Nanobody replacements against a clostridial ribonuclease HII

The target was ribonuclease HII from Clostridia, possibly a single domain of it.

Target sequence: MVKLNIVNMNQFLNIVNNSAGTVRLLYPDGRKEPLNHQYTLQRSLRLRHLEAKRSLRLTLEIPNPKDYMNIVLFSIGDC

The site lay mainly along an arginine- and leucine-rich helix, with a neighbouring strand and loop.

Starting nanobody: QVQLVESGGGVVQPGRSLRLSCAASGSTSSIYQMGWYRQAPGKQRELVASIYIIGGTINYADSVKGRFTISRDNSKNTMYLQMNSLKPEDTAVYYCYAEAPDDDYDDLLSKVKYWGQGTQVTVSS

Backbone model:
């Protein structure tokens, strides 16, 4: 599990959609949902991100090590 | 295509508690925010509490903070409002609402808000 603050939601979702493994969004109730290519969920994220003034903290499960590195390196530059 | 049904309203004495429920059905998987509004006679509808499904942020109106608690269960289809230390000024019709992306549009940020029919809460001696 990793917590990341997302500022560029468009670029974040593009990276997730191009990931080799499944990236999952963790909800406060403990549910995990796949995020890759889940376009309805991604639209809900875009709305949520907008309403958070375009800075949204997400908790993610990223099992593939290459995907993990790519997403974490993106998040470091996104601050 | 989301339906919301409130329950749990009633008549109670000041200082007592009520628990409101909001059951959601239909196309519920895209709901990203839910909450409660209330409307007293002759007044405008006002936000009472809200919860974001993604990120988990909870907001309360100042008039209810510390007395009311919003929550959701693991089913994600039911939201609750625990109302403690009720006062006569809490008397209102309470409406459940939900927000989700619009299914039939070209704008990625277009949204729709759904409303329940309301449940009456009356606090009087």
């Amino acid at each position: 599990m990793v917590k990341l603050n997302i500022v560029n939601m468009n670029q974040f979702l593009n990276i997730v959609n191009n990931s080799a493994g499944t990236v999952r969004l963790l909800y406060p109730d403990g549910r995990k949902e796949p995020l890759n290519h889940q376009y309805t969920l991604q639209r809900s994220l875009r709305l949520r991100h907008l309403e958070a003034k375009r800075s949204l903290r997400l908790t993610l499960e990223i099992p593939n090590p290459k995907d993990y590195m790519n997403i974490v390196l993106f998040s470091i530059g996104d601050c | 295509q989301v339906q919301l049904v409130e329950s749990g309203g009633g008549v109670v004495q000041p200082g007592r508690s009520l628990r409101l429920s909001c059951a959601a059905s239909g196309s519920t998987s895209s709901i990203y925010q839910m909450g409660w509004y209330r409307q007293a006679p002759g007044k405008q509808r006002e936000l009472v509490a809200s919860i974001y499904i993604i990120g988990g942020t909870i907001n309360y109106a100042d008039s209810v903070k510390g007395r009311f608690t919003i929550s959701r269960d693991n089913s994600k289809n039911t939201m609750y409002l625990q109302m403690n230390s009720l006062k006569p000024e809490d008397t209102a019709v309470y409406y459940c609402y939900a927000e989700a992306p619009d299914d039939d549009y070209d704008d990625l940020l277009s949204k729709v808000k759904y409303w329940g029919q309301g449940t009456q809460v009356t606090v009087s001696s």

Each change's effect on binding was assessed by computation, and no structure or outcome was measured. Numbering ran sequentially along each chain, without an antibody scheme. All replacements were in the nanobody, and each round was compared with the best design so far, called the template.

Round 1 tried Y52T and Y105F. In CDR2, Y52 lay against target R48 and E51, hydrogen-bonding to the latter; in CDR3, Y105 grazed target R43. The pair was predicted to destabilize the complex greatly. No reliable pose emerged, perhaps because threonine lacked tyrosine's reach.

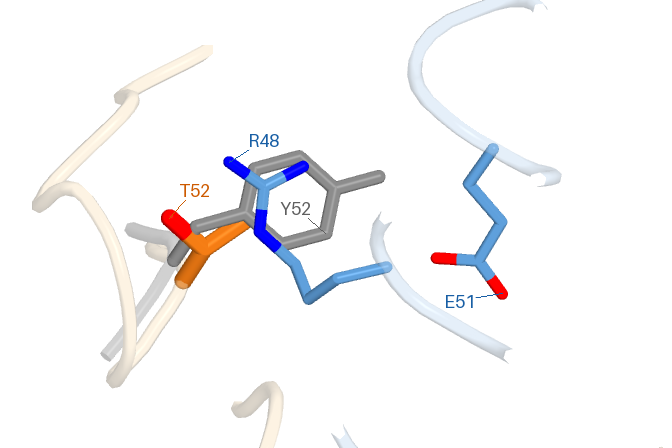
Y52T beside target R48 and E51, with the old side chain gray, the new one orange and target residues blue. Throughout, dashed lines are the polar contacts of just the one model drawn; the text goes by what most predictions agree on, which may be fewer bonds.

Round 2 combined I53W and K111N. I53 touched target Y27, while K111 met target L47 and formed a salt bridge with E51. The variant was predicted to bind far more weakly. It could not be placed confidently; either added bulk or lost charge may have mattered.

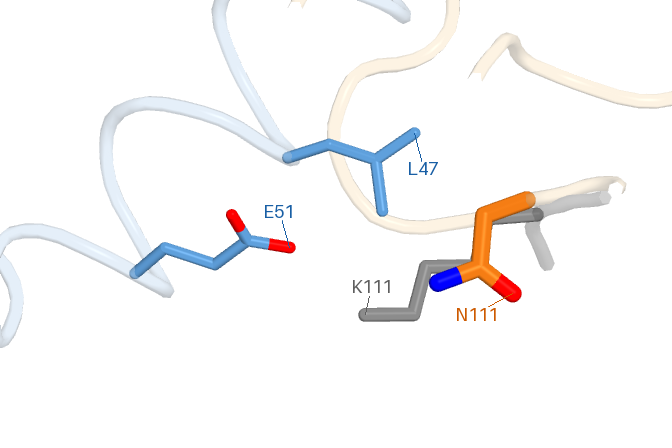
K111N laid onto the template's pose, with target L47 and E51.

Round 3 made T28N, P101A and Y105S. T28 in CDR1 had no lasting contact, P101 rested on target R43, S44 and L47, and Y105 grazed R43. The set was expected to enhance affinity and became the template. A101 touched only target R43, to which S105 made a backbone hydrogen bond, and N28 stayed free. Binder D103 gained a hydrogen bond to target T40, and I54 reached target L25, although Y32 left R48. Smaller residues may have let CDR3 settle better against the helix.

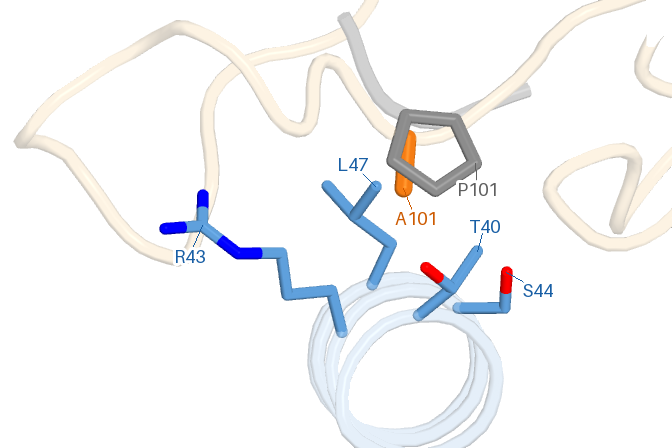
P101A with target T40, R43, S44 and L47.

Round 4 introduced Y32F, Y52D and K111M. Y32 in CDR1 covered target S44, L47 and E51, and all three old residues made polar bonds to E51. The changes were expected to reduce affinity sharply. The pose was uncertain, plausibly because that glutamate lost three partners and faced a new acid.

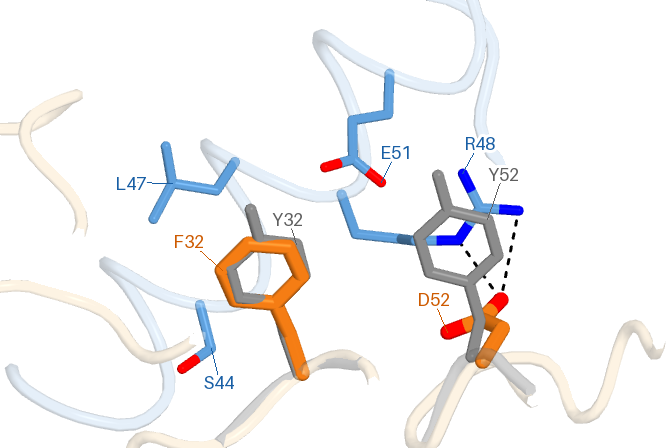
Y32F and Y52D with target S44, L47, R48 and E51.

Round 5 paired I54E with G56P. I54 contacted target L25, S44, L45 and R48, with a backbone hydrogen bond to R48; G56 skimmed target P28. The pair was predicted to diminish binding greatly. The nanobody adopted another pose, with neither new residue steadily engaged. A charge beside leucines, or a stiffened CDR2, could have displaced it.

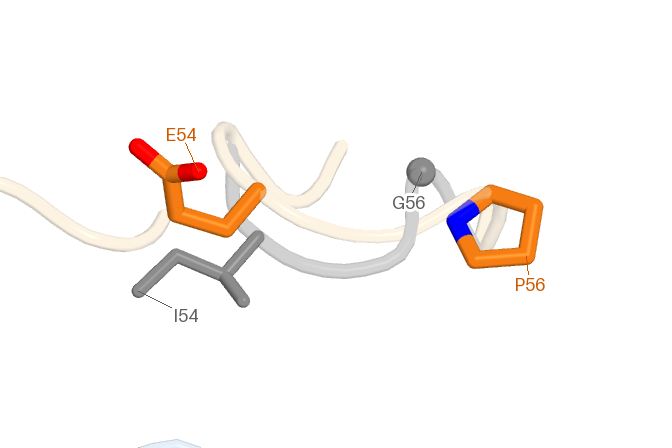
I54E and G56P, with the old binder laid onto the new pose.

Round 6 tested Y32I and L108I. Y32 hydrogen-bonded to target E51, and L108 leaned on target R43 and R46. The variant was predicted to bind much more weakly. No dependable pose was found, possibly because isoleucine offered neither the ring nor the hydroxyl of Y32.

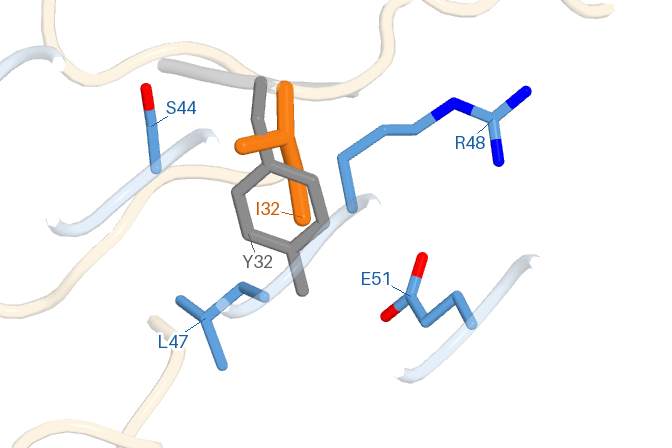
Y32I with target S44, L47, R48 and E51.

Round 7 made G55D and S110A. G55 had only brushed target P28, and S110 target L47. The pair was predicted to stabilize the complex greatly and joined the template. D55 formed a salt bridge with target R48 and touched target L56, while binder I54 gave up target L25 and R48. Since A110 remained peripheral, the new charge pair was the likelier cause, though it was not tested alone.

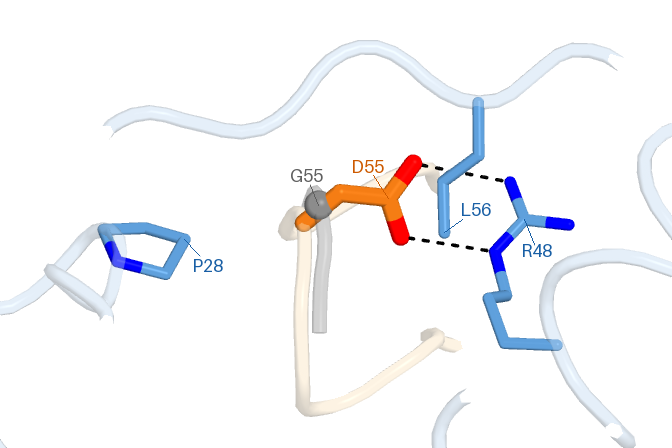
G55D with target P28, R48 and L56.

Round 8 tried Y32R and D103G. Y32 hydrogen-bonded to target E51; D103 bonded to target T40 and by now formed a salt bridge with R43. The replacements were expected to reduce affinity substantially. R32 paired with target E51, and framework R72 with target D29, but G103 hardly reached R43, and binder S30 and Y52 lost their hydrogen bonds. The new salt bridges apparently could not offset those losses.

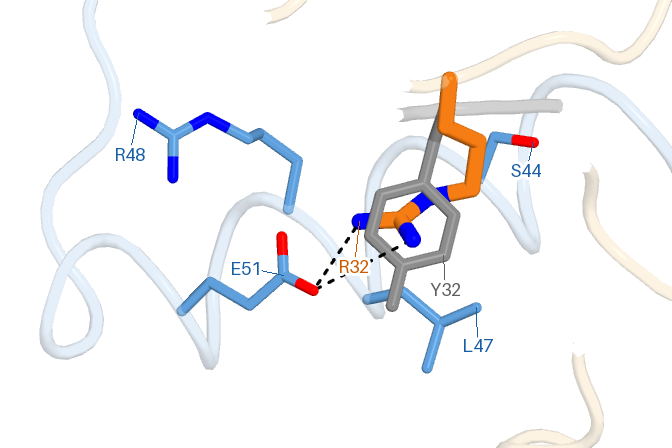
Y32R with target S44, L47, R48 and E51.

Round 9 combined D102K and A110P. D102 made a backbone hydrogen bond to target R43, and A110 skimmed target L47. The pair was predicted to destabilize the complex severely. Both contacts survived, but binder D103 lost target T40 and R43. A positive charge near that arginine, or proline's constraint, may have shifted the loop.

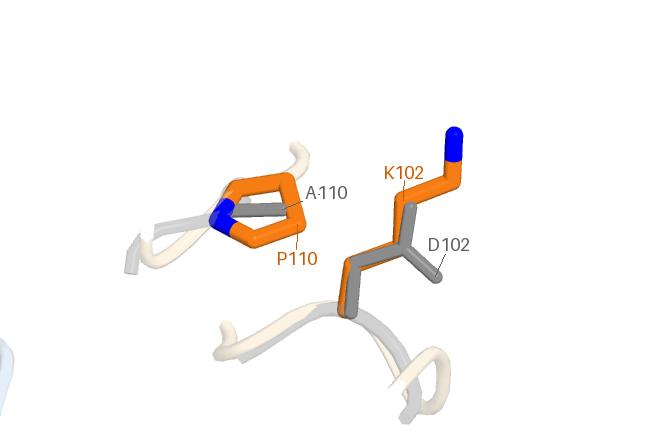
D102K and A110P in the nanobody.

Round 10 introduced Y32F, I53W and L108D. Y32 bonded to target E51, I53 touched target Y27, and L108 lay along target R43 and R46. The set was predicted to diminish binding greatly. F32 kept its packing without the hydrogen bond, W53 and D108 made only glancing contact, and D103 lost its salt bridge. The arginines near position 108 may have preferred a nonpolar neighbour for their stems to a short acid.

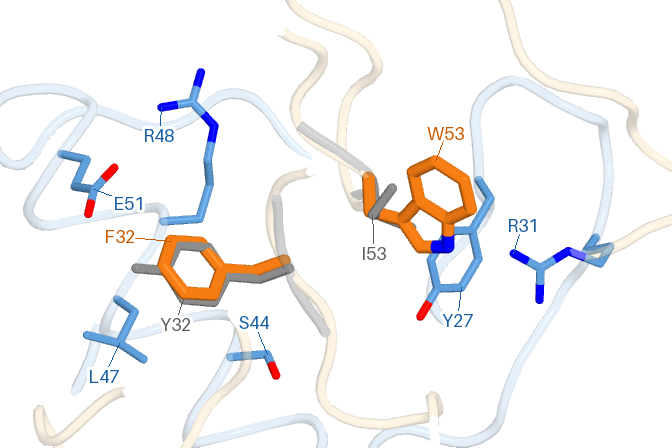
Y32F and I53W with target Y27, R31, S44, L47, R48 and E51.

Round 11 tested Y32F, D55L and D103E, whose original side chains bonded to target E51, R48 and R43, respectively. The variant was predicted to bind far more weakly. All three bonds disappeared, as did the I53 contact with target Y27, although F32 stayed packed, L55 met target L56 and E103 held target T40. Packing seemed a poor substitute for polar pairing.

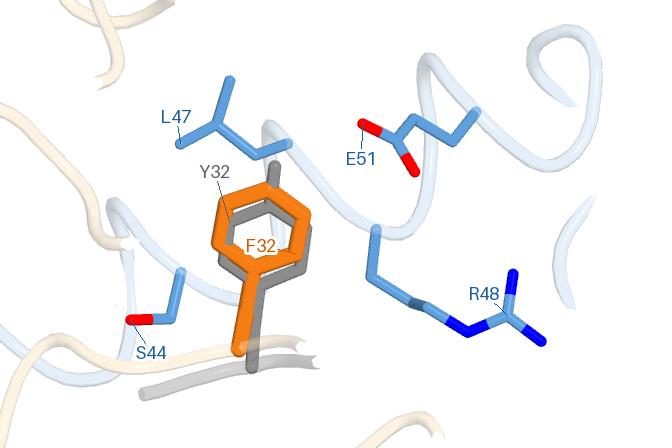
Y32F with target S44, L47, R48 and E51.

Round 12 paired Y52D with I53M. Y52 spanned target R48 and E51, and I53 rested on target Y27. The pair was expected to reduce affinity sharply. D52 gained a salt bridge with R48 but lost E51, and M53 scarcely met Y27. Binder I54 shifted from target S44 to R48, and N74 bonded to target D29. The tyrosine's broad contact was probably worth more than another charge pair.

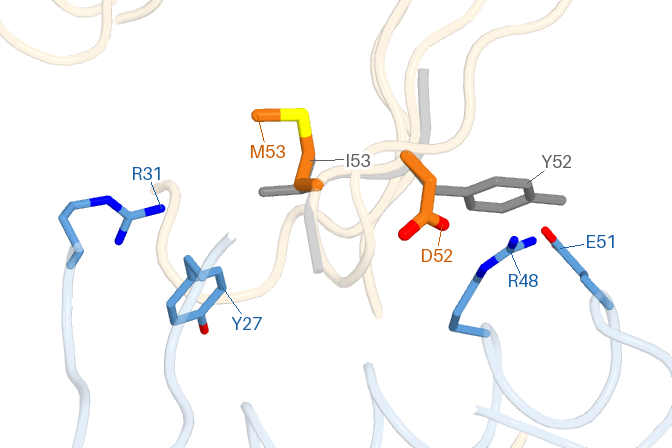
Y52D and I53M with target Y27, R31, R48 and E51.

Round 13 restored starting residues through D55G, A101P and A110S. D55 paired with target R48, A101 touched target R43, and A110 grazed L47. The set was predicted to destabilize the complex greatly. The pose changed, with G55 making a backbone hydrogen bond to target S44, and P101 and S110 lying by target P28. The D55 salt bridge may have helped fix the orientation.

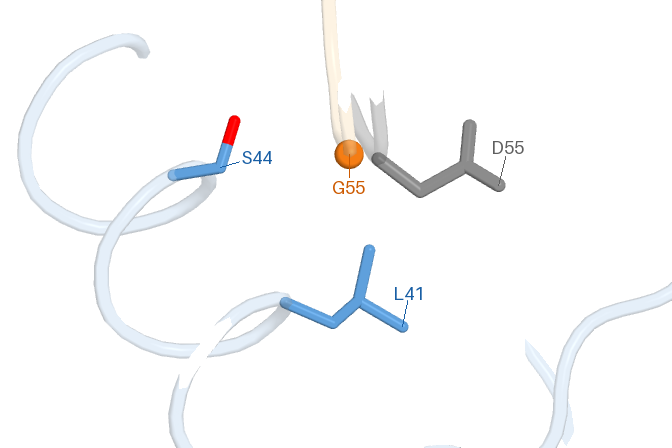
D55G with target L41 and S44, the old binder laid onto the new pose.

Round 14 made I54L, D107R and L109R. I54 touched target S44 and L45, D107 had a backbone hydrogen bond to target R43, and L109 nestled among target R46, L47 and L50. The changes were predicted to diminish binding severely. L54 added target Y27 and R107 kept the backbone bond, but R109 retained only L47 and approached target R54. Binder Y32, I53 and L108 also lost packing. Added positive charge probably suited this basic surface poorly.

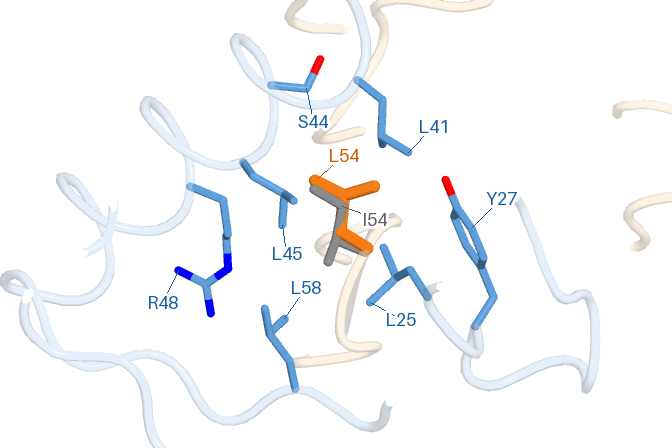
I54L among target residues including Y27, S44, L45 and R48.

Round 15 tried D55L, A101P and L109I. D55 paired with target R48, A101 met target R43, and L109 covered target R46, L47 and L50. The variant was predicted to bind much more weakly. P101 regained S44 and L47, but L55 had no salt bridge, I109 reached only R46, and binder I53 and L108 lost contacts. Both the missing charge and the altered branching may have contributed.

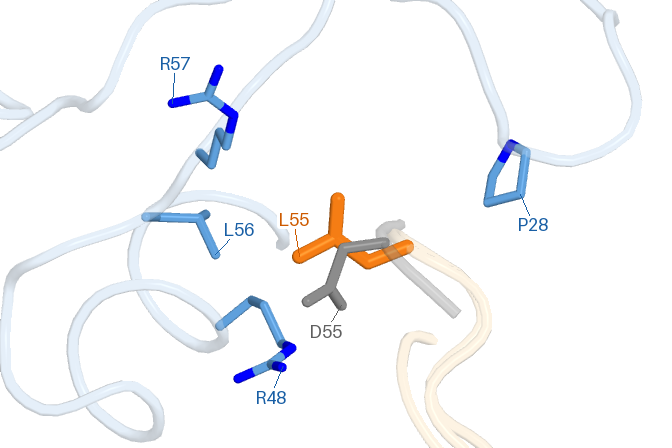
D55L with target P28, R48, L56 and R57.

Round 16 combined Y52K and D107Y. Y52 lay against target R48 and E51, and D107 made its backbone bond to target R43. The pair was expected to reduce affinity greatly. With no trustworthy pose, contacts could not explain this, though lysine may have repelled R48.

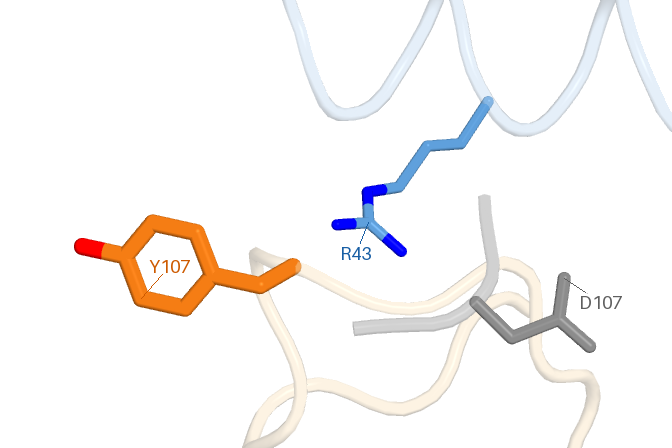
D107Y laid onto the template's pose, with target R43.

The best design was the template from round 7, carrying T28N, G55D, P101A, Y105S and S110A. It had a confidently modelled interface and was predicted to bind far more tightly than the start.

Final sequence: QVQLVESGGGVVQPGRSLRLSCAASGSNSSIYQMGWYRQAPGKQRELVASIYIIDGTINYADSVKGRFTISRDNSKNTMYLQMNSLKPEDTAVYYCYAEAADDDSDDLLAKVKYWGQGTQVTVSS

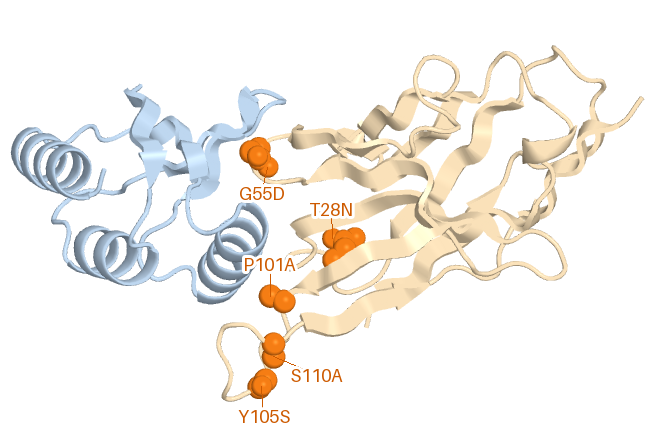
The final complex, with the target pale blue, the binder pale orange and side chains differing from the start as orange spheres.

Because replacements always came in groups, preferences at single positions remained inferences. The predictions favored aspartates at binder positions 55 and 103, facing target R48 and R43, with Y32, Y52 and K111 surrounding target E51. They favored aliphatic side chains for packing: I53 on target Y27, I54 on S44 and L45, and L108 and L109 along the helix from R43 to L50. Small residues at binder positions 101 and 105 appeared to suit CDR3 near target R43. The predictions disfavored removing the partners of target E51, adding positive charge near the target's arginines, and putting charged or bulky residues at the aliphatic positions.